User: The target is a bacterial glyoxalase/fosfomycin resistance/dioxygenase domain-containing protein.

Target sequence: MLRTMFQMYLKNSVEAVEMYQKAFDAKLLYESKNEDGSYLHAELDACGQVLAISEALDERKIGNTMQFCFHFGEGNEEIVKRAYEVLKDGAKINQPLGPCFFSSCMFGIVDKFGVDWCIFV

Starting minibinder: GSAEYQAALAALLETKREVREFLRENPLSEEERQEVKEAYIELAREFVREHRDDVRAQFGAPNRSLIFFGPAALEPSLDEAAQ

Modelled complex:
Amino acid sequence: MLRTMFQMYLKNSVEAVEMYQKAFDAKLLYESKNEDGSYLHAELDACGQVLAISEALDERKIGNTMQFCFHFGEGNEEIVKRAYEVLKDGAKINQPLGPCFFSSCMFGIVDKFGVDWCIFV
Amino acid sequence: GSAEYQAALAALLETKREVREFLRENPLSEEERQEVKEAYIELAREFVREHRDDVRAQFGAPNRSLIFFGPAALEPSLDEAAQ
């Protein structure tokens, strides 16, 4: 296996890529645009995990069977805090930033694009 | 959660910190390390069972897999790789 990549189909893909770049200090590895300027395909290196984003062509149902769990480890609280400050804009906050039974610093949200996050040290 | 829940949570997280420090500071066999990590995981499972309503309020379901990052998640070397 050369790498893992999580393919996401999101409305407003340009805004989504900009948000994830800010949240994770993510590097844009590849881009290809549709005629309207939305992403046909974009690849972000989000802290070592590739997130692939394409503009959704139709209305998509937000599911509840999958969640991104980014585990940064103790000492990386500023990374978790930065992600929270950016991703919380327009989000449904399920667990606000704080301690829980498995981490001293975690949050759980569904962001404005419908992506479900559990990010913690 | 209640003040009682918050105190119990703080105690659990302090125990986790102490377990990780113990694993960092002591030369243990792989079997011994596994035993220590599994003992802590059982303690965390008991915590979730005892505080079911507070955990459910925080996470929506008491059996969400959030507590099962496996014994490897307790190894201090995981933090070093992430840094």
């Amino acid at each position: 296996m050369l790498r893992t990549m999580f393919q996401m189909y999101l409305k407003n893909s340009v805004e989504a890529v900009e948000m994830y770049q800010k949240a994770f200090d993510a590097k844009l590895l590849y881009e290809s645009k549709n005629e309207d300027g939305s992403y046909l395909h974009a690849e972000l290196d989000a802290c070592g995990q590739v997130l692939a984003i394409s503009e959704a062509l139709d209305e998509r149902k937000i599911g509840n069977t999958m969640q991104f769990c980014f585990h940064f480890g103790e000492g990386n609280e500023e990374i978790v805090k930065r992600a929270y400050e950016v991703l919380k804009d327009g989000a449904k906050i399920n667990q606000p930033l704080g301690p829980c039974f498995f981490s001293s610093c975690m949050f759980g949200i569904v962001d404005k694009f419908g992506v479900d996050w559990c990010i913690f040290v | 959660g209640s003040a009682e829940y918050q105190a119990a949570l703080a105690a659990l997280l302090e125990t986790k910190r102490e377990v990780r420090e113990f694993l960092r500071e002591n030369p243990l066999s792989e079997e011994e390390r596994q035993e220590v990590k599994e003992a802590y995981i059982e303690l965390a499972r008991e915590f979730v069972r005892e505080h079911r309503d507070d955990v459910r309020a925080q996470f929506g379901a008491p059996n969400r897999s959030l507590i099962f990052f496996g014994p490897a998640a307790l190894e201090p070397s995981l933090d070093e790789a992430a840094q």

Advisor: Every structure and outcome here is a computed prediction, not a measurement.

User: Does P71M, in the binder's third helix, weaken or strengthen predicted binding?

Advisor: The starting design has no reliable pose, so Pro71 has no contacts to describe. The change greatly strengthens predicted binding, and this mutant becomes the reference. Met71 lies against target Phe101. A flexible hydrophobic side chain suits that aromatic ring, and removing proline may also help the helix.

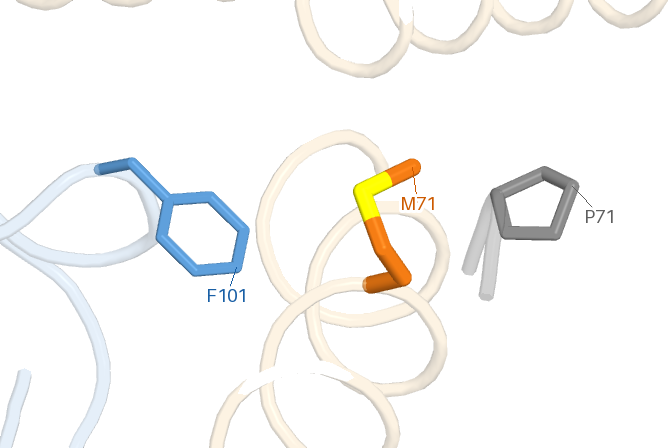
P71M beside target Phe101, with the old binder laid onto the new pose, the old side chain gray, the new one orange and the target blue. Each close-up shows one of several predicted models, with close polar atoms joined by dashes; the text goes by what most predictions agree on, which may be fewer bonds.

User: Binder Leu9, in the first helix, touches target Pro99, Cys100 and Phe101. Does L9E tend to improve or spoil binding?

Advisor: It tends to spoil it in the prediction. Glu9 keeps the latter two contacts and hydrogen-bonds to the Phe101 backbone, but leaves Pro99. Binder Gln58 loses its hold on Pro99 and Cys100, and binder Ile67 leaves Phe101. A charge probably suits this nonpolar patch poorly.

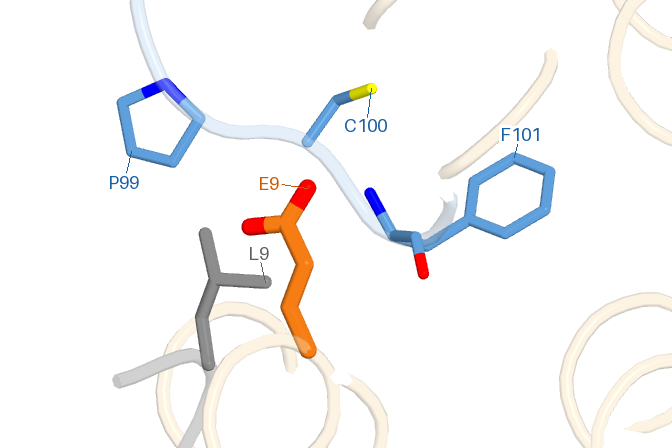
L9E with target Pro99, Cys100 and Phe101.

User: Binder Gly70, in the third helix, only grazes target Phe101 and Phe102. Does predicted binding survive G70I intact?

Advisor: No, it weakens. Ile70 meets Phe101 while binder Ile67 loses it. Binder Gln58 gains a backbone hydrogen bond to target Gln95, and binder Phe59 reaches target Met106, but the branched side chain may crowd the helix's approach.

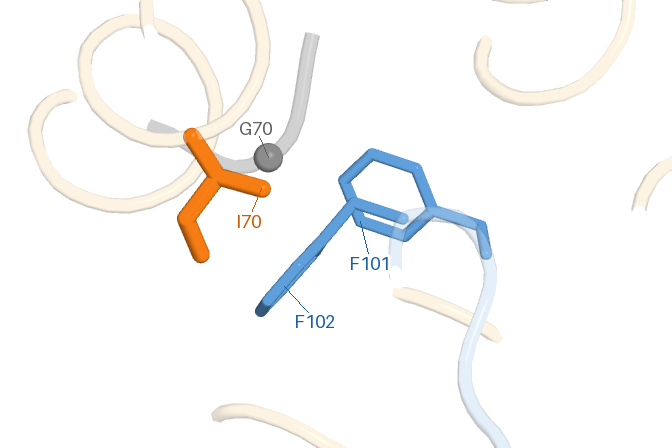
G70I with target Phe101 and Phe102.

User: Binder Ser77, in the same helix, brushes target His71. Up, down or flat: how does S77E affect predicted binding?

Advisor: Flat, so the reference keeps serine. Glu77 rests on His71 and hydrogen-bonds to the backbone of target Glu74, and binder Phe59 reaches target Met106. Repulsion between the two glutamates may cancel those gains.

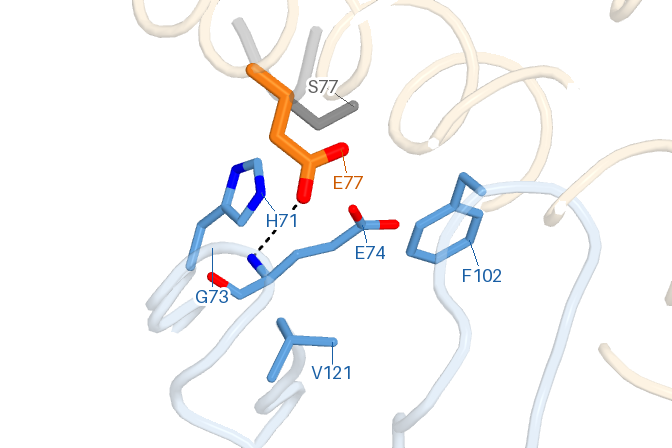
S77E with target residues including His71 and Glu74.

User: Binder Lys16, in the first helix, forms a salt bridge with target Glu74 and a hydrogen bond to the backbone of target Phe102. Does K16R weaken or strengthen binding?

Advisor: It weakens predicted binding. Arg16 keeps both interactions and leans on Glu74, while binder Ser77 gains a hydrogen bond to target His71. The contacts do not explain the decline.

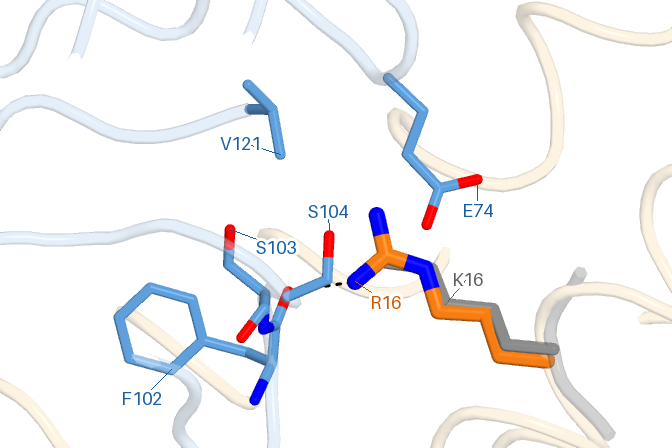
K16R with target residues including Glu74 and Phe102.

User: Binder Leu66, in the third helix, skims target Gln67, Gln95, Phe102, Met106 and Cys118. Is L66F expected to improve or spoil binding?

Advisor: It seems to do neither, and leucine stays. Phe66 settles against Phe102 and Cys118, and binder Phe59 meets target Met106, but binder Leu13 leaves target Ser103. The exchange appears roughly even.

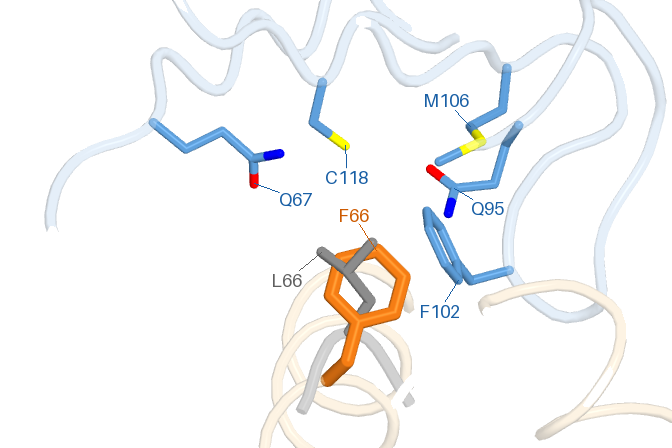
L66F with target Gln67, Gln95, Phe102, Met106 and Cys118.

User: Binder Leu13, in the first helix, sits against target Ser103 and Ser104. Does modelled binding survive L13F intact?

Advisor: No, it weakens. Phe13 keeps both serines and adds target Pro99, but binder Lys16 loses its hydrogen bond to the backbone of target Phe102. The larger ring may shift how the helix sits on this loop.

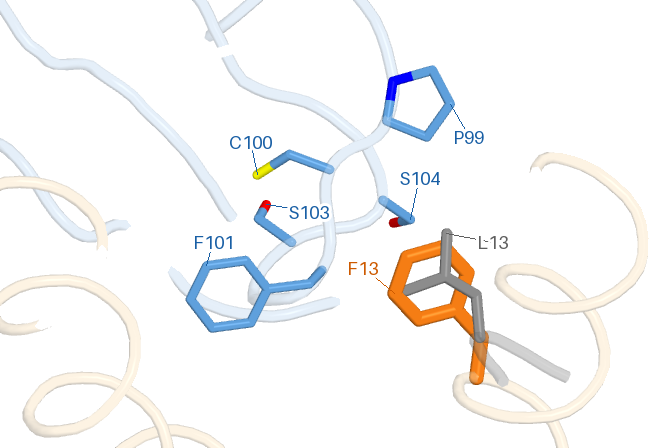
L13F with target residues including Pro99, Ser103 and Ser104.

User: G70S puts a small polar side chain where binder Gly70 grazes target Phe101 and Phe102. Is predicted binding up, down or flat?

Advisor: Down. Ser70 contacts both rings, while binder Leu13 loses target Ser104. Even serine may take up too much room, or its hydroxyl may be poorly satisfied beside aromatic rings.

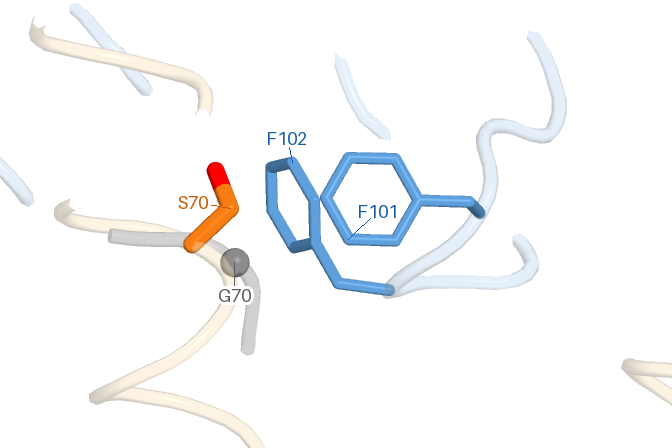
G70S with target Phe101 and Phe102.

User: G70Y offers those two target rings an aromatic partner in place of glycine. Does it weaken or strengthen predicted binding?

Advisor: It weakens it. Tyr70 touches target Phe101, Phe102 and Cys118 and hydrogen-bonds to target Gln67. However, binder Phe69 loses target Phe102, binder Leu13 loses target Ser103, and binder Arg20 loses its salt bridge to target Glu74. Tyrosine seems to make its contacts at the expense of existing ones.

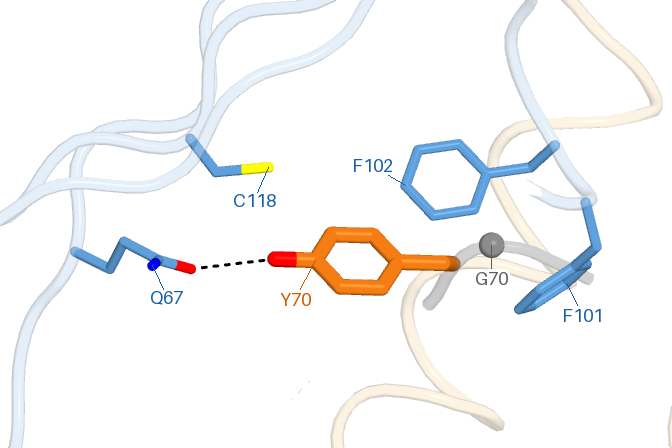
G70Y with target Gln67, Phe101, Phe102 and Cys118.

User: Binder Ile67, in the third helix, rests on target Phe101. Does I67M tend to improve or spoil predicted binding?

Advisor: It seems to do neither, so isoleucine stays. Met67 only brushes the ring, and binder Leu13 loses target Ser103. Close packing from position 67 appears dispensable.

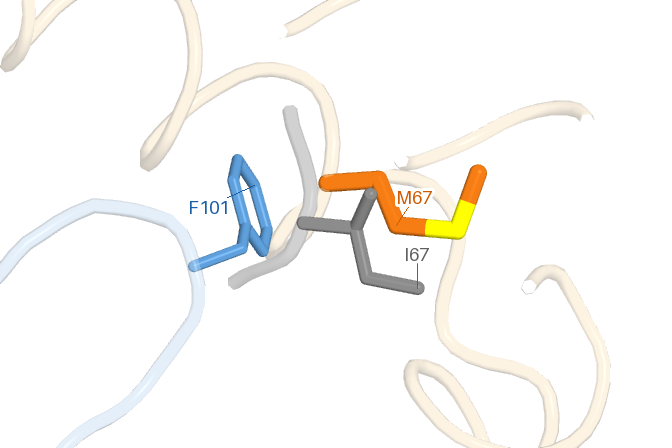
I67M with target Phe101.

User: Binder Met71 also lies against target Phe101. Does binding survive M71L intact?

Advisor: Yes, it is predicted to stay intact, though the reference keeps methionine. Leu71 covers the same ring, and binder Pro76 gains contact with target His71. Either aliphatic side chain seems able to do this job.

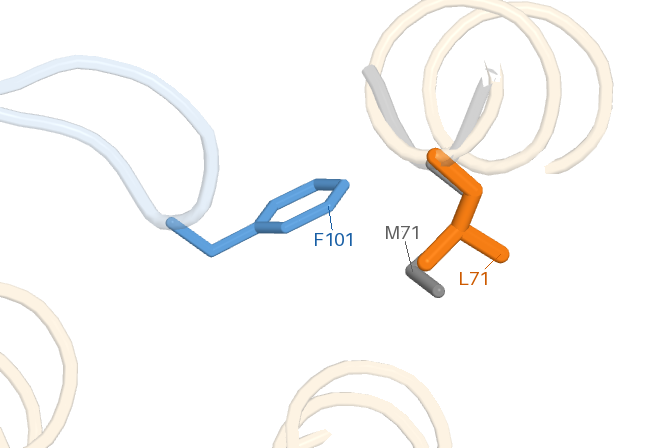
M71L with target Phe101.

User: G70W puts the largest side chain where binder Gly70 skims target Phe101 and Phe102. Up, down or flat for predicted binding?

Advisor: Down. Trp70 reaches both rings and target Cys118, but binder Ile67 loses Phe101 and binder Phe69 loses target Phe120. As with tyrosine, the added bulk probably displaces its neighbours.

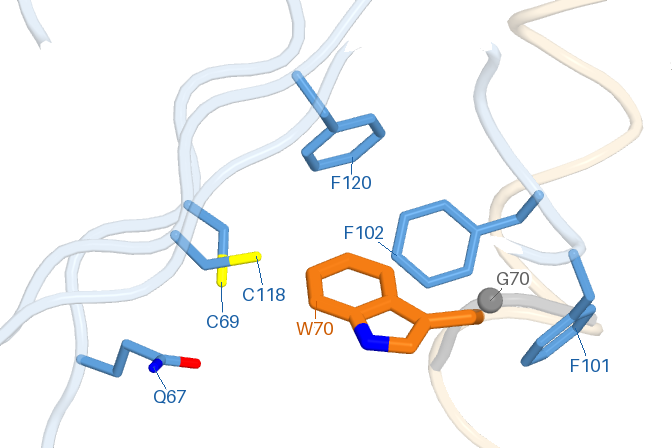
G70W with target residues including Phe101, Phe102, Cys118 and Phe120.

User: K16G removes the binder side chain that links to target Glu74 and the target Phe102 backbone. Does it weaken or strengthen binding?

Advisor: Neither; predicted binding is steady, and lysine stays. Gly16 makes no lasting target contact. Binder Leu66 gains target Gln95 and Phe102, binder Phe59 trades target Gln95 for Met106, and binder Leu13 leaves target Ser103. Either the lysine's interactions add little overall, or the repacking compensates.

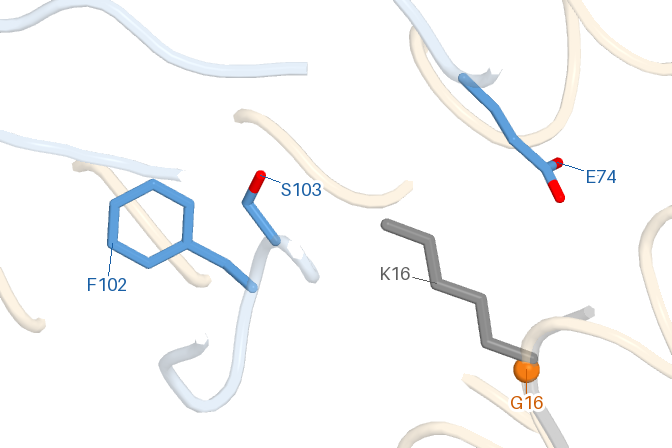
K16G with target Glu74, Phe102 and Ser103.

User: Returning to binder Leu13, against target Ser103 and Ser104, is L13W expected to improve or spoil binding?

Advisor: It is expected to spoil it. Trp13 keeps Ser104 and hydrogen-bonds to the backbone of target Cys100. Binder Leu9 loses target Pro99, and binder Lys16 loses its hydrogen bond to target Phe102. Again, a large ring seems to unsettle the first helix.

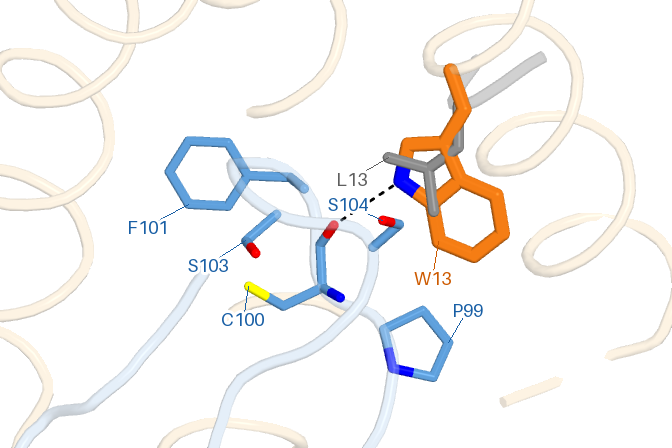
L13W with target residues including Pro99, Cys100 and Ser104.

User: Does predicted binding survive L13Y intact, with tyrosine replacing leucine beside those same target serines?

Advisor: No, it weakens. Tyr13 touches target Pro99, Cys100, Ser103 and Ser104 and hydrogen-bonds to the backbones of Cys100 and Ser103, while binder Leu9 loses target Phe101. All three aromatics cost a neighbour a contact, which suggests that fit matters more here than extra interactions.

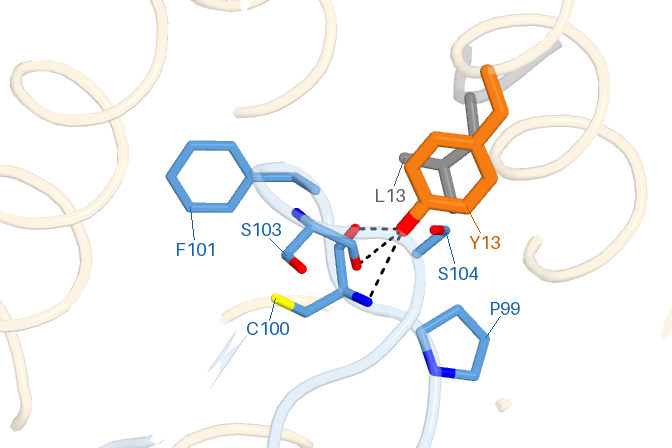
L13Y with target Pro99, Cys100, Phe101, Ser103 and Ser104.

User: G70N places an amide where binder Gly70 lightly touches target Phe101 and Phe102. Does predicted binding go up, go down or stay flat?

Advisor: Down. The mutant has no dependable pose, so its contacts cannot be read. With small, branched, aromatic and amide replacements all faring worse, the site probably needs glycine's size or backbone freedom.

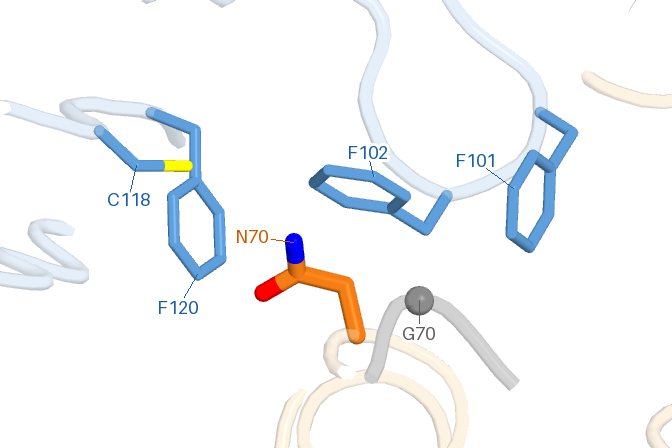
G70N with target Phe101, Phe102, Cys118 and Phe120.

User: Does K16H weaken or strengthen binding, given that binder Lys16 reaches target Glu74 and Phe102?

Advisor: It greatly weakens predicted binding, and no trustworthy pose remains. A lost salt bridge cannot be the whole reason, since glycine is tolerated. Histidine's ring, like arginine's broad tip, may fit poorly where a slender lysine or no side chain is acceptable.

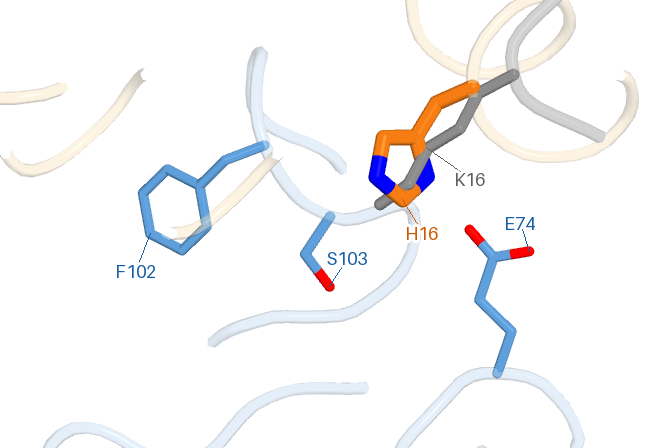
K16H laid onto the reference's pose, with target Glu74, Phe102 and Ser103.

User: Binder Ala61 sits in a loop without consistent target contact. Does A61K tend to improve or spoil predicted binding?

Advisor: It tends to improve it, and A61K joins P71M in the reference. Lys61 makes no consistent contact either. Binder Leu66 gains target Phe102, while binder Leu13, Arg20 and Phe59 lose interactions with target Ser103, Glu74 and Gln95, respectively. These shifts do not explain the gain, though an effect on loop shape or overall charge is possible.

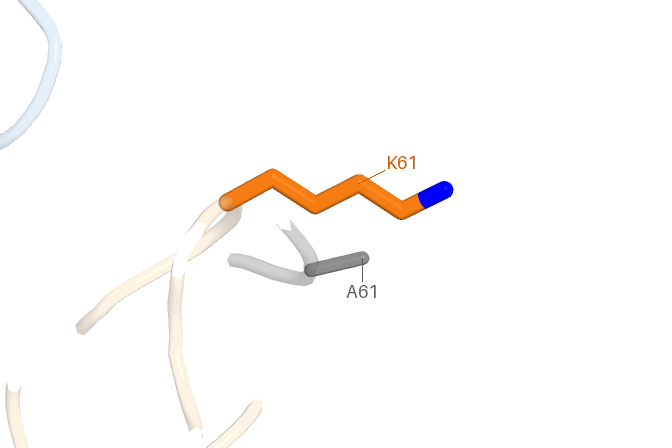
A61K, with no target residue near enough to draw.

User: Binder Pro76, in the third helix, rests against target His71. Does predicted binding survive P76L intact?

Advisor: Yes, and it improves, so this mutant becomes the reference. Leu76 still touches His71. Binder Leu13 regains target Ser103, and binder Phe59 again lies against target Gln95, whose hydrogen bond passes from the backbone of Phe59 to that of binder Gln58. Binder Leu9 and Leu66 lose target Phe101 and Phe102, respectively. Leucine may help by keeping the contact while suiting a helix better than proline.

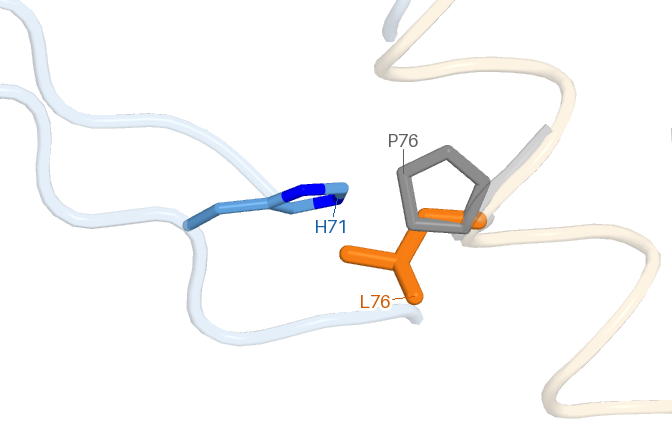
P76L with target His71.

User: Which design is best overall?

Advisor: P71M+A61K+P76L, which has a confidently modelled interface and far better predicted binding than the start.

Final sequence: GSAEYQAALAALLETKREVREFLRENPLSEEERQEVKEAYIELAREFVREHRDDVRAQFGKPNRSLIFFGMAALELSLDEAAQ

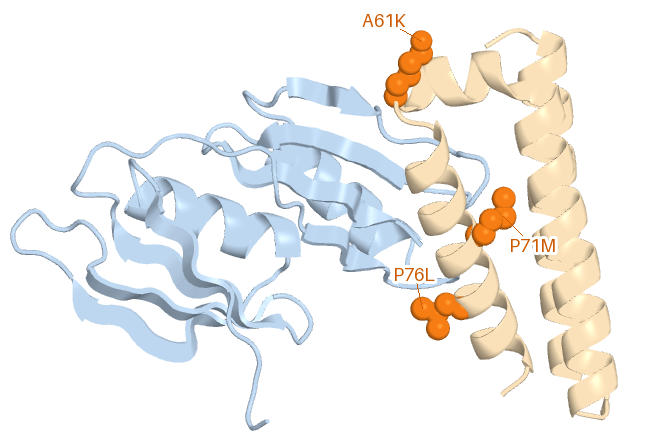
The whole final complex, with the target pale blue, the binder pale orange and the changed side chains as orange spheres.

User: What does this target want from a binder?

Advisor: The predictions favor hydrophobic cover for the target loop from Pro99 to Ser104. Target Phe101 is surrounded by binder Leu12, Phe47, Val48, Val55, Phe59 and Met71, with leucine serving about as well at 71. Target Phe102 meets binder Phe59, Phe69 and Leu74. Binder Leu9 and Leu13 cover the loop's two ends, and binder Gln58 hydrogen-bonds to target Gln95 and Pro99.

On the target's strands, binder Phe69 lies across Cys69, Cys118 and Phe120, and binder Leu76 meets His71. Many of these binder positions are never varied, so their importance is inferred from the structure alone. Lysine suits binder position 16, opposite target Glu74, although glycine is tolerated. It is also favored at binder position 61, for unclear reasons.

In the binder, the predictions favor keeping glycine at 70 and avoiding proline at 71 and 76, glutamate at 9, aromatics at 13, and arginine or histidine at 16. A larger side chain that adds contacts is often no help here, particularly when its neighbours lose theirs.